# Designing a minibinder for a DUF3088 domain-containing protein

The target is a DUF3088 domain-containing protein from Pseudomonadota.

Target sequence: MGKDVLFLLAPGFEDGPGTSWFCPYCIKVEGLLACFPAVAECVEVRRIGFAKPRRELVALLGEQAQACPVIVLADAHAAHPAARRSTATGRAYIADSDAILAYLAESCGTPRPHF

Starting binder sequence: GPFRENMARRMRQPHQREKVRRFAEARGEDPDEALRLVERAIEIGFEYDPEEEEAAEEETGPAAAARRLLLRIIRDGFVY

Predicted structure:
């Protein structure tokens, strides 16, 4: 894998008839992308649906690691200290919206989150 | 906020409670027991971890079966 792949839930997903939602954790990362658009040139951004199975994530990380937001790390970044490893595929990833914000600041040169 | 607070807010919605019931029914499980399991998980501050689901798949007995049901409901219905 040559680029990190950032998975986000597309806002406006249905969960219950006639409903429309957004993921409050993905929207934090969308805010970063809106403010610092160069991030979308640094990583590949994929917006996916809410419903399980999330086929692309299952293929990359296995059935049990489908949470979003998630960034699937390129081979060059696989040793990053915040990375977890999929037991199903061995791929490195960072889950948790705050950890992703910190990683993107480091990897893509945005301002740092004020934690 | 914390996963527990998010689940608690969502479980006040009738369609989320109905989703839990239907998930249990699709698996031949008691829908009232499934609701109880989710409500208990909220009370104790449960957080979903893929490694816990993997460990639960390897265990036997009724307690392990209940834990597996809970983890699958949470994974498929509540985990963003």
């Amino acid at each position: 894998m040559g680029k990190d792949v950032l998975f986000l839930l597309a806002p406006g997903f249905e969960d219950g008839p006639g409903t429309s939602w957004f993921c409050p954790y993905c929207i934090k990362v969308e805010g970063l992308l809106a403010c610092f658009p160069a991030v979308a040139e640094c990583v590949e951004v994929r917006r996916i649906g809410f419903a399980k199975p999330r086929r692309e994530l299952v293929a990359l990380l296995g059935e049990q690691a489908q949470a979003c937001p998630v960034i699937v790390l390129a081979d060059a970044h696989a040793a990053h200290p915040a990375a977890r490893r999929s037991t199903a595929t061995g791929r490195a990833y960072i889950a948790d919206s705050d950890a992703i914000l910190a990683y993107l600041a480091e990897s893509c040169g945005t301002p740092r989150p004020h934690f | 906020g914390p996963f527990r607070e998010n689940m608690a807010r969502r479980m006040r919605q009738p369609h989320q409670r109905e989703k839990v019931r239907r998930f249990a029914e699709a698996r031949g499980e008691d829908p009232d027991e499934a609701l109880r399991l989710v409500e208990r998980a909220i009370e104790i501050g449960f957080e979903y971890d893929p490694e816990e689901e993997e460990a639960a798949e390897e265990e036997t007995g009724p307690a392990a079966a209940a834990r597996r049901l809970l983890l699958r409901i949470i994974r498929d219905g509540f985990v963003y």

All structures and binding effects described here are computed predictions, and none has been measured.

## Trial 1

Binder E54, in helix 4, lies against target Q64 and T87 and hydrogen-bonds to T87. What does E54->A do?

Predicted binding is improved, and this variant becomes the current lead. A54 keeps only the packing against T87, while binder R75 now rests on target Q64. The glutamate's hydrogen bond may not have repaid the cost of confining a long, charged side chain.

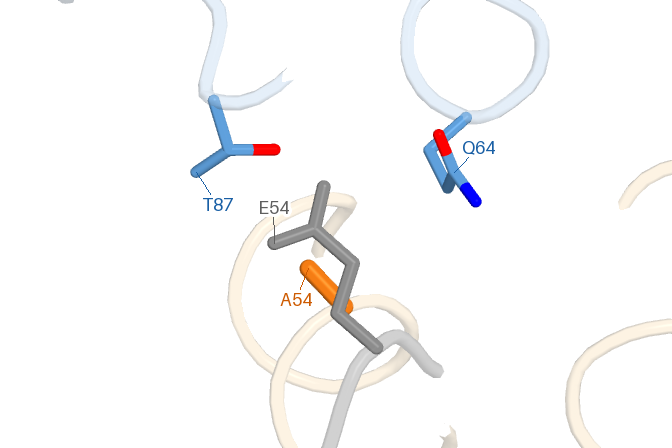
E54->A beside target Q64 and T87, with the old side chain in gray, the new one in orange and target residues in blue. The close-ups each come from a single predicted structure, whose polar contacts are dashed; the description keeps to bonds found in a majority of the models.

## Trial 2

In helix 2, binder H15 touches target G16 and hydrogen-bonds to the backbone of target D15. How does H15->W fare?

The predicted effect is positive, so W15 is carried forward. It spreads across target D15, G16, P17 and W21, although both the histidine's hydrogen bond and one from binder Q16 to target D15 disappear. A broad ring plausibly suits the exposed backbone and proline here.

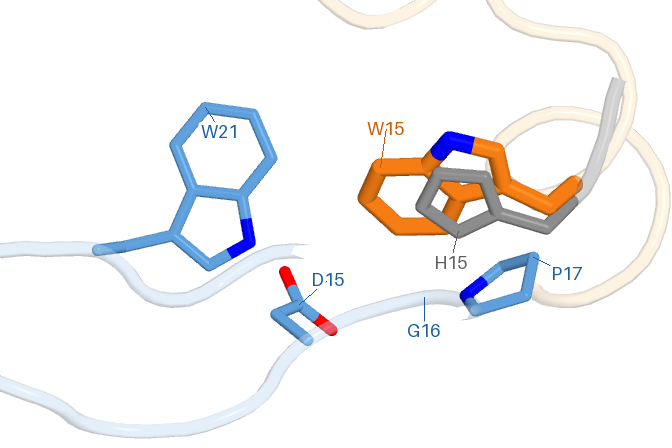
H15->W with target D15, G16, P17 and W21.

## Trial 3

Y80, the binder's C-terminal residue, nestles among target L9, F13, C23, P24, Y25 and F50, and its backbone hydrogen-bonds to target R54 and C68. What happens when Y80->F removes its hydroxyl?

Predicted binding is essentially unchanged, and the current lead keeps Y80. F80 holds the same contacts except F50, while binder W15 loses touch with target W21. The ring and backbone appear to do the work in this largely nonpolar pocket.

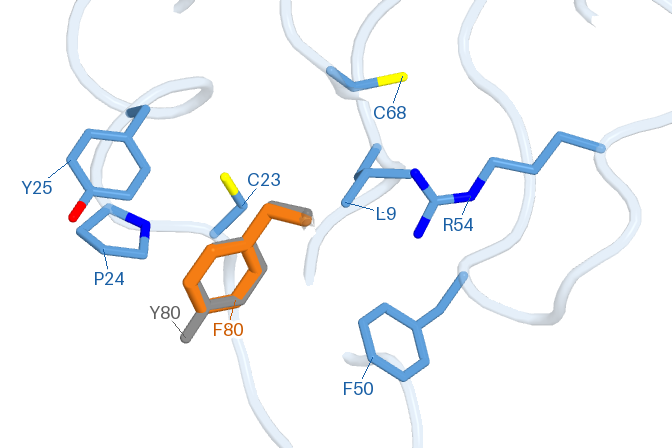
Y80->F among target L9, C23, P24, Y25, F50, R54 and C68.

## Trial 4

Binder W15 covers target D15, G16, P17 and W21. What follows from W15->S, which puts a small polar side chain there?

Predicted binding is sharply reduced, and W15 stays. The binder can no longer be placed reliably on the target, so its contacts cannot be read. Serine probably offers too little surface for a patch that histidine and tryptophan both reach with a ring.

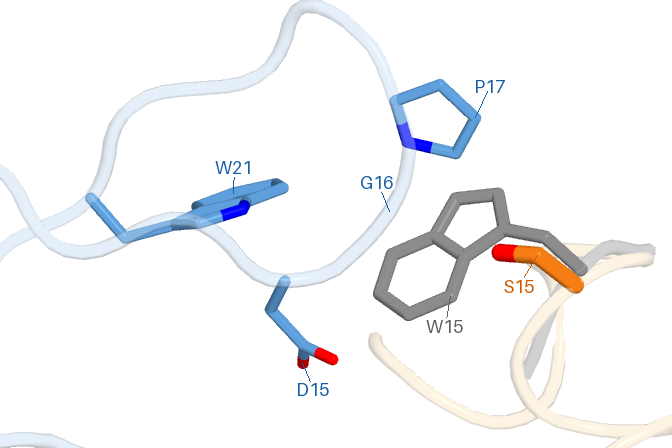
W15->S with target D15, G16, P17 and W21.

## Trial 5

In helix 4, binder E51 forms a salt bridge with target R84, and binder E53 leans on target Q64. What comes of shortening both, with E51->D and E53->A?

The pair improves predicted binding and joins the current lead. D51 keeps the salt bridge, and A53 still touches Q64. Binder Y48 and R75 gain hydrogen bonds to Q64, and binder P50 meets R84, while binder A54 leaves target T87. Shorter side chains may let the helix settle closer, though neither change can be credited alone.

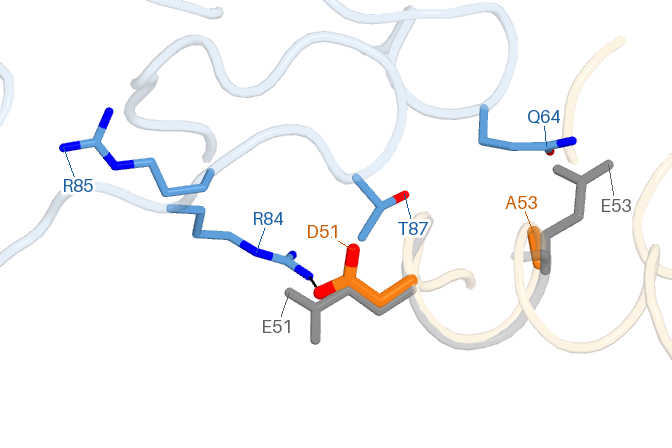
E51->D and E53->A near target Q64, R84, R85 and T87.

## Trial 6

Binder D76, in helix 5, only grazes target K52. What is the effect of D76->E, which keeps the charge on a longer side chain?

The predicted effect is negative, so D76 remains. E76 also just brushes K52, and binder R75 stops packing against target Q64. The extra length brings no salt bridge and may disturb the neighboring arginine, but the contacts offer little explanation.

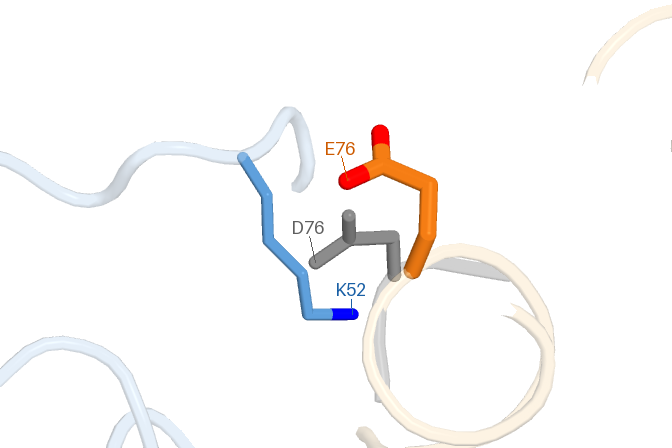
D76->E beside target K52.

## Trial 7

Binder D49, in a loop, and D51 form salt bridges with target R84. Binder R75, in helix 5, pairs with target E63 and both packs against and hydrogen-bonds to Q64. Binder V79, in the tail, touches target A67, and the backbones of R75 and V79 bond to target K52. How do D49->S, D51->L, R75->Y and V79->I fare together?

Predicted binding is greatly reduced, and the current lead stands. S49 and L51 make no lasting contact, I79 leaves A67, and binder Y48 and P50 let go of Q64. Y75 lies against target K52, Q64 and Q66 and bonds to the backbones of E63 and Q66, while the backbone bonds to K52 survive. Losing the salt bridges to R84 and E63 is a plausible cause, although no change is isolated.

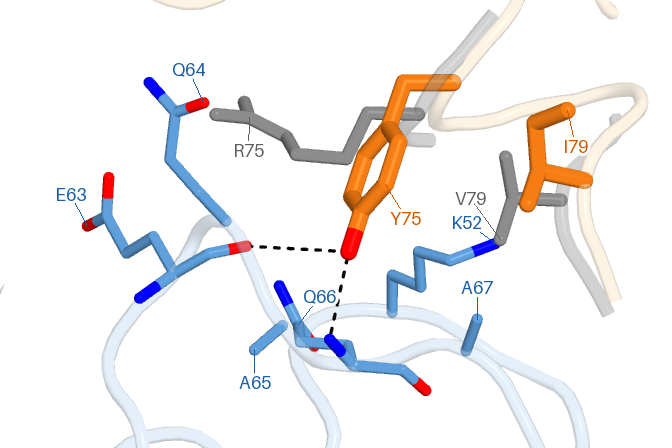
R75->Y and V79->I near target K52, E63, Q64, A65, Q66 and A67.

## Trial 8

Binder E57 has only a glancing contact with target Q64, whereas binder R75 engages E63, Q64 and K52. What happens when E57->K and R75->E reverse both charges?

The predicted effect is strongly negative, and neither change is kept. K57 hydrogen-bonds to Q64, but E75 retains only the backbone bond to K52, and binder Y48 and P50 lose Q64. An acid near target E63 may be repelled, though K57 could share the blame.

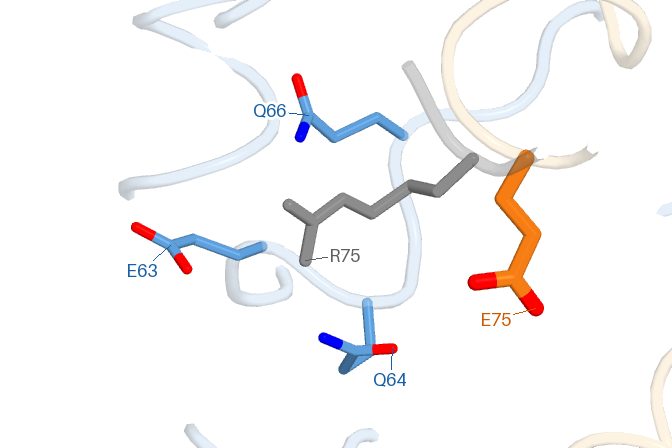
R75->E near target E63, Q64 and Q66.

## Trial 9

In the current lead, binder Y80 sits against target L9, F13, C23, P24 and Y25, with backbone bonds to R54 and C68. What does Y80->F do now that positions 51 and 53 have changed?

Predicted binding holds steady, and Y80 stays in place. F80 reproduces all these contacts, which again suggests that the hydroxyl adds little.

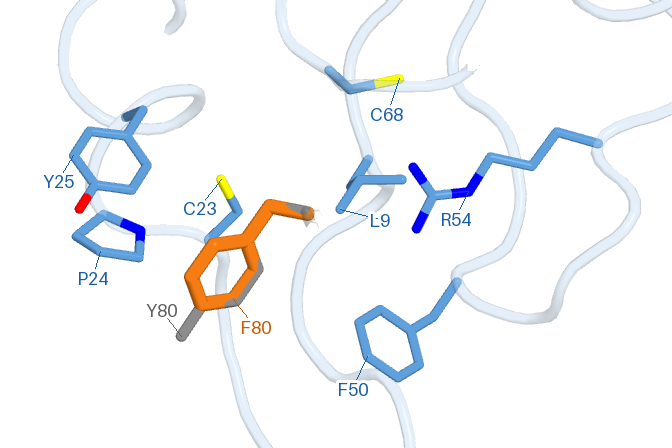
Y80->F with target L9, C23, P24, Y25, F50, R54 and C68.

## Trial 10

Binder W15 now rests on target D15, G16 and P17. What results from restoring the starting residue with W15->H?

Predicted binding is about the same, and the current lead retains W15. H15 touches G16 and bonds to the backbone of D15, and binder Q16 regains its hydrogen bond to D15. These polar contacts may offset the lost packing. Tryptophan's earlier advantage seems to depend on context, perhaps on reaching target W21.

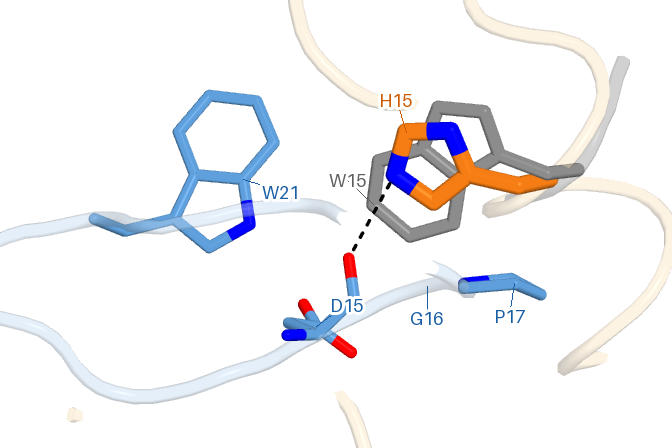
W15->H with target D15, G16, P17 and W21.

## Trial 11

At the start of helix 1, binder P2 makes only faint contact with target Y25. How does P2->Q affect the design?

The predicted effect is neutral, so the change is set aside. Q2 does pack against Y25, but holding a flexible polar side chain at the interface's edge may cost as much as it gains.

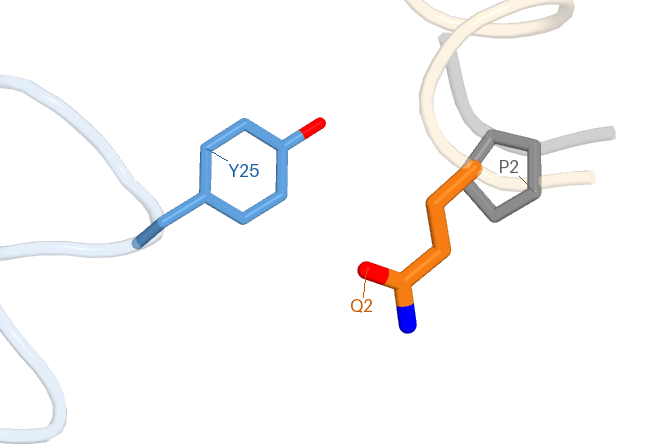
P2->Q beside target Y25.

## Trial 12

Binder R75 has a salt bridge to target E63, packing and a hydrogen bond at Q64, and a backbone bond to K52. What does R75->H do?

It leaves predicted binding roughly unchanged, and R75 stays. H75 keeps the backbone bond and lies against target K52 and Q66, while binder Y48 loses a hydrogen bond to Q64. The salt bridge appears dispensable, perhaps because other contacts replace it.

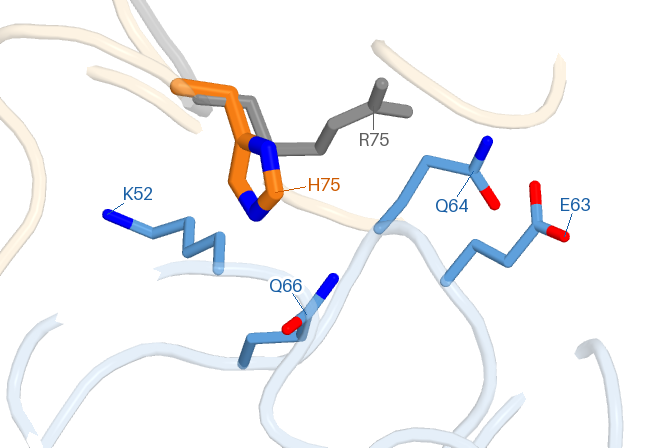
R75->H near target K52, E63, Q64 and Q66.

## Trial 13

Binder Y48, in a loop, hydrogen-bonds to target Q64, and binder P50 rests on target Q64, A65 and R84. Binder V79 touches target A67, and Y80 fills its pocket. What is the combined effect of Y48->F, P50->K, V79->A and Y80->F?

Predicted binding is heavily reduced, so the current lead is retained. F48 loses its hold, K50 puts a positive charge beside R84, and A79 keeps its backbone bond to target K52 but leaves A67. Binder D49 loses R84, and binder A53 and R75 stop packing on Q64. New contacts from binder Q13 to target W21, binder Q16 to target D15, and F80 to target F50 do not compensate. Since Y80->F is neutral alone, charge repulsion and the lost grip on Q64 are likelier causes.

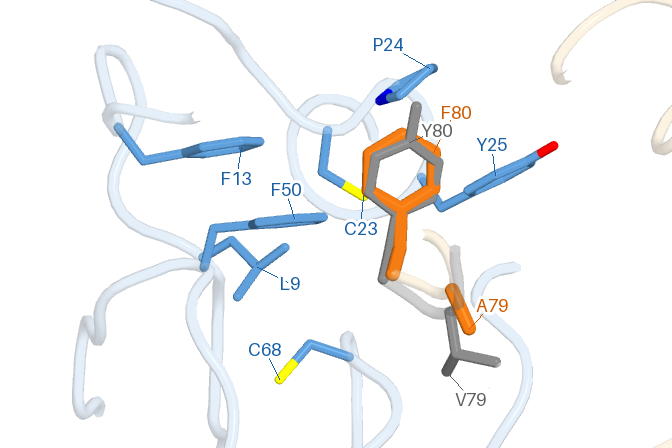
Y80->F and V79->A among target L9, F13, C23, P24, Y25, F50 and C68.

## Trial 14

Binder A53 packs against target Q64, which binder E57 only skims. How does the design respond to aromatic rings at both, through A53->F and E57->F?

The predicted effect is markedly negative, and both changes are dropped. F53 still touches Q64, F57 finds no stable partner, and binder Y48 loses a hydrogen bond to Q64. Bulky nonpolar rings may crowd this polar site, though the modest contact changes do not fully explain the loss.

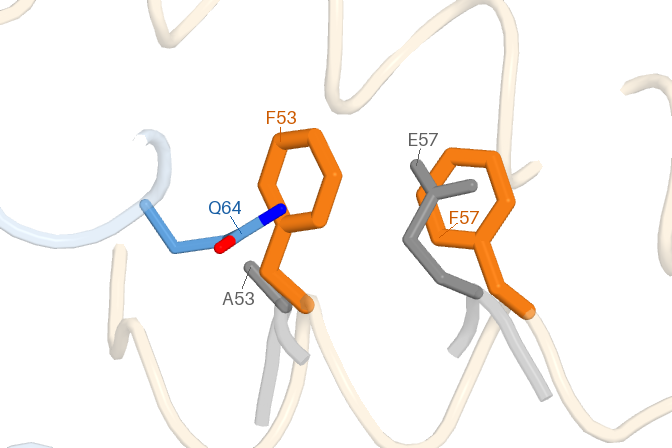
A53->F and E57->F near target Q64.

## Trial 15

Binder R75 contacts target K52, E63 and Q64. What happens with R75->Q, which offers hydrogen bonding without a charge?

Predicted binding is little changed, and the current lead keeps R75. Q75 preserves the backbone bond to K52, packs on Q64 and bonds to the backbone of E63. Binder A54 gains contact with Q64 as binder Y48 loses a hydrogen bond to it. As with histidine, a full positive charge seems optional.

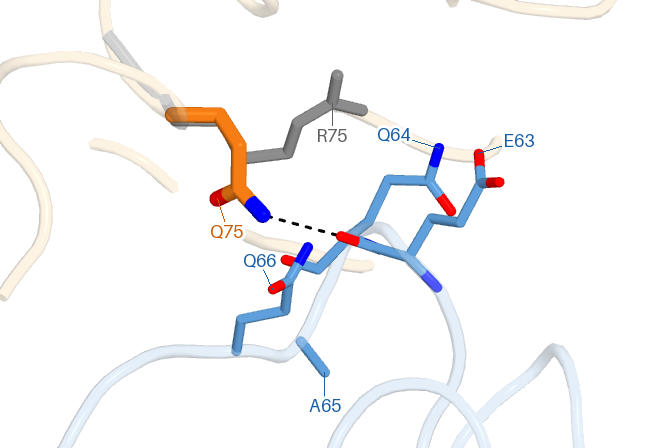
R75->Q near target E63, Q64, A65 and Q66.

## Trial 16

Binder A26 in helix 2, F46 in a loop and G77 in helix 5 have no consistent target contact, while Y80 occupies its pocket. What do A26->E, F46->Q, G77->L and Y80->F do together?

Predicted binding is improved, and all four changes enter the current lead. E26, Q46 and L77 still make no lasting target contact, and F80 adds target F50 to its neighbors. With Y80->F neutral alone, the contacts do not explain the gain. The binder's own fold may benefit, since leucine favors a helix more than glycine does, but no single change can be credited.

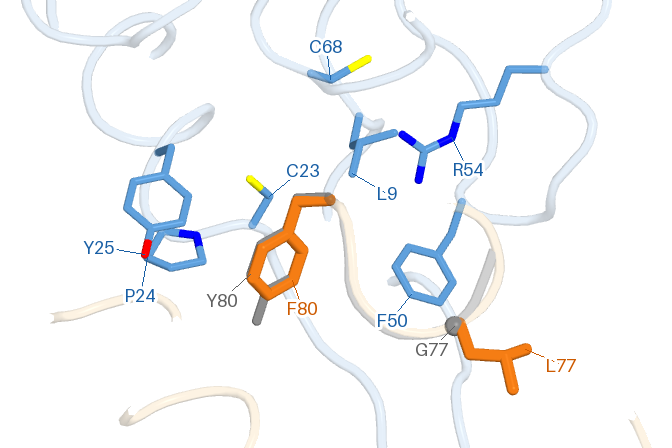
Y80->F and G77->L with target L9, C23, P24, Y25, F50, R54 and C68.

## Trial 17

Binder Y48 and P50 engage target Q64, P50 also meets A65 and R84, and D51 pairs with R84. Binder V79 touches target A67 and bonds to K52 through its backbone. What follows from Y48->A, P50->Q, D51->Q and V79->D?

The result is a large reduction in predicted binding, and the current lead holds. A48 and Q51 lose contact, Q50 just grazes R84, and D79 only brushes K52 and A67. Salt bridges from binder R10 to target D15 and binder D49 to R84 vanish, as does binder A53's contact with Q64, although binder Q13 reaches target W21. Weakening several anchors at once probably loosens the whole interface.

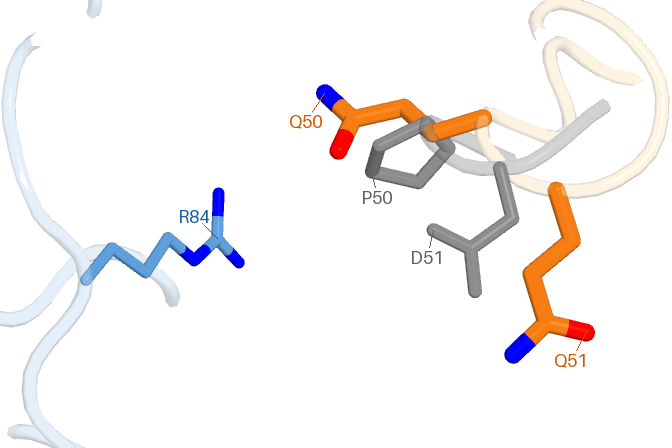
P50->Q and D51->Q near target R84, with the old binder laid onto the new pose.

## Trial 18

Binder K19, in helix 2, forms a salt bridge with target D15, and binder Y48 hydrogen-bonds to target Q64. How do the nonpolar replacements K19->L and Y48->V fare?

The predicted effect is severely negative, and neither is adopted. No dependable bound arrangement emerges. Neither new side chain can hydrogen-bond or pair with a charge, so two separate anchors are probably lost, in unknown proportions.

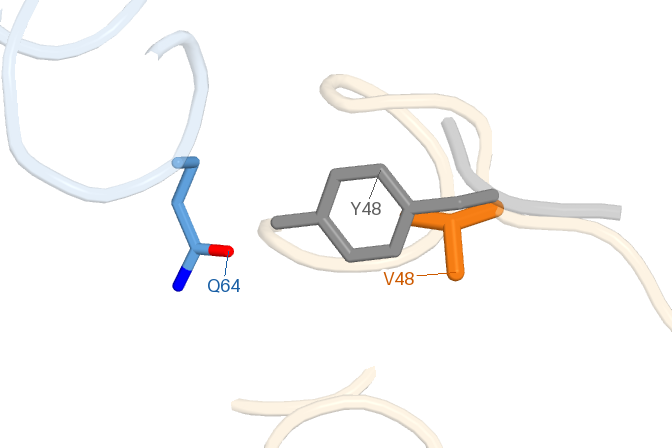
Y48->V beside target Q64.

## What this target wants from a binder

The best design comes from trial 16, and its predicted binding is greatly improved over the start, with a confidently modelled interface. It carries H15->W, A26->E, F46->Q, E51->D, E53->A, E54->A, G77->L and Y80->F.

Final binder sequence: GPFRENMARRMRQPWQREKVRRFAEERGEDPDEALRLVERAIEIGQEYDPDEAAAAEEETGPAAAARRLLLRIIRDLFVF

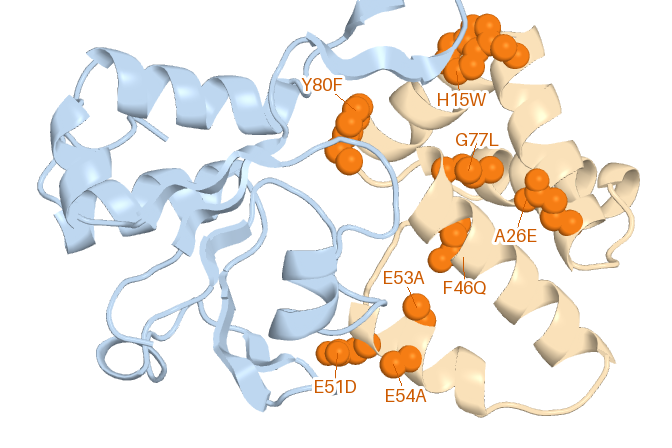
The whole final complex, with the target in pale blue, the binder in pale orange and side chains that differ from the start as orange spheres.

The predictions favor an aromatic residue, F or Y, at binder position 80, in the pocket of target L9, F13, C23, P24, Y25 and F50, with backbone bonds to target R54 and C68. Beside it, binder V79 covers target A67. At binder position 15 they favor a ring, W or H, over target D15 and G16, with binder R10 and K19 supplying positive charge to D15.

Around target Q64 and R84, the favored arrangement is a hydrogen-bonding Y48, a compact P50, acids at 49 and 51, and alanines at 53 and 54. Binder position 75 accepts R, H or Q, each keeping the backbone bond to target K52.

The predictions argue against serine at binder position 15 and glutamate at 76. On weaker evidence, from combined changes, they also disfavor positive charge near target R84, an acid at binder position 75, bulky rings at 53 and 57, and removing the polar groups that hold target D15, Q64 and R84.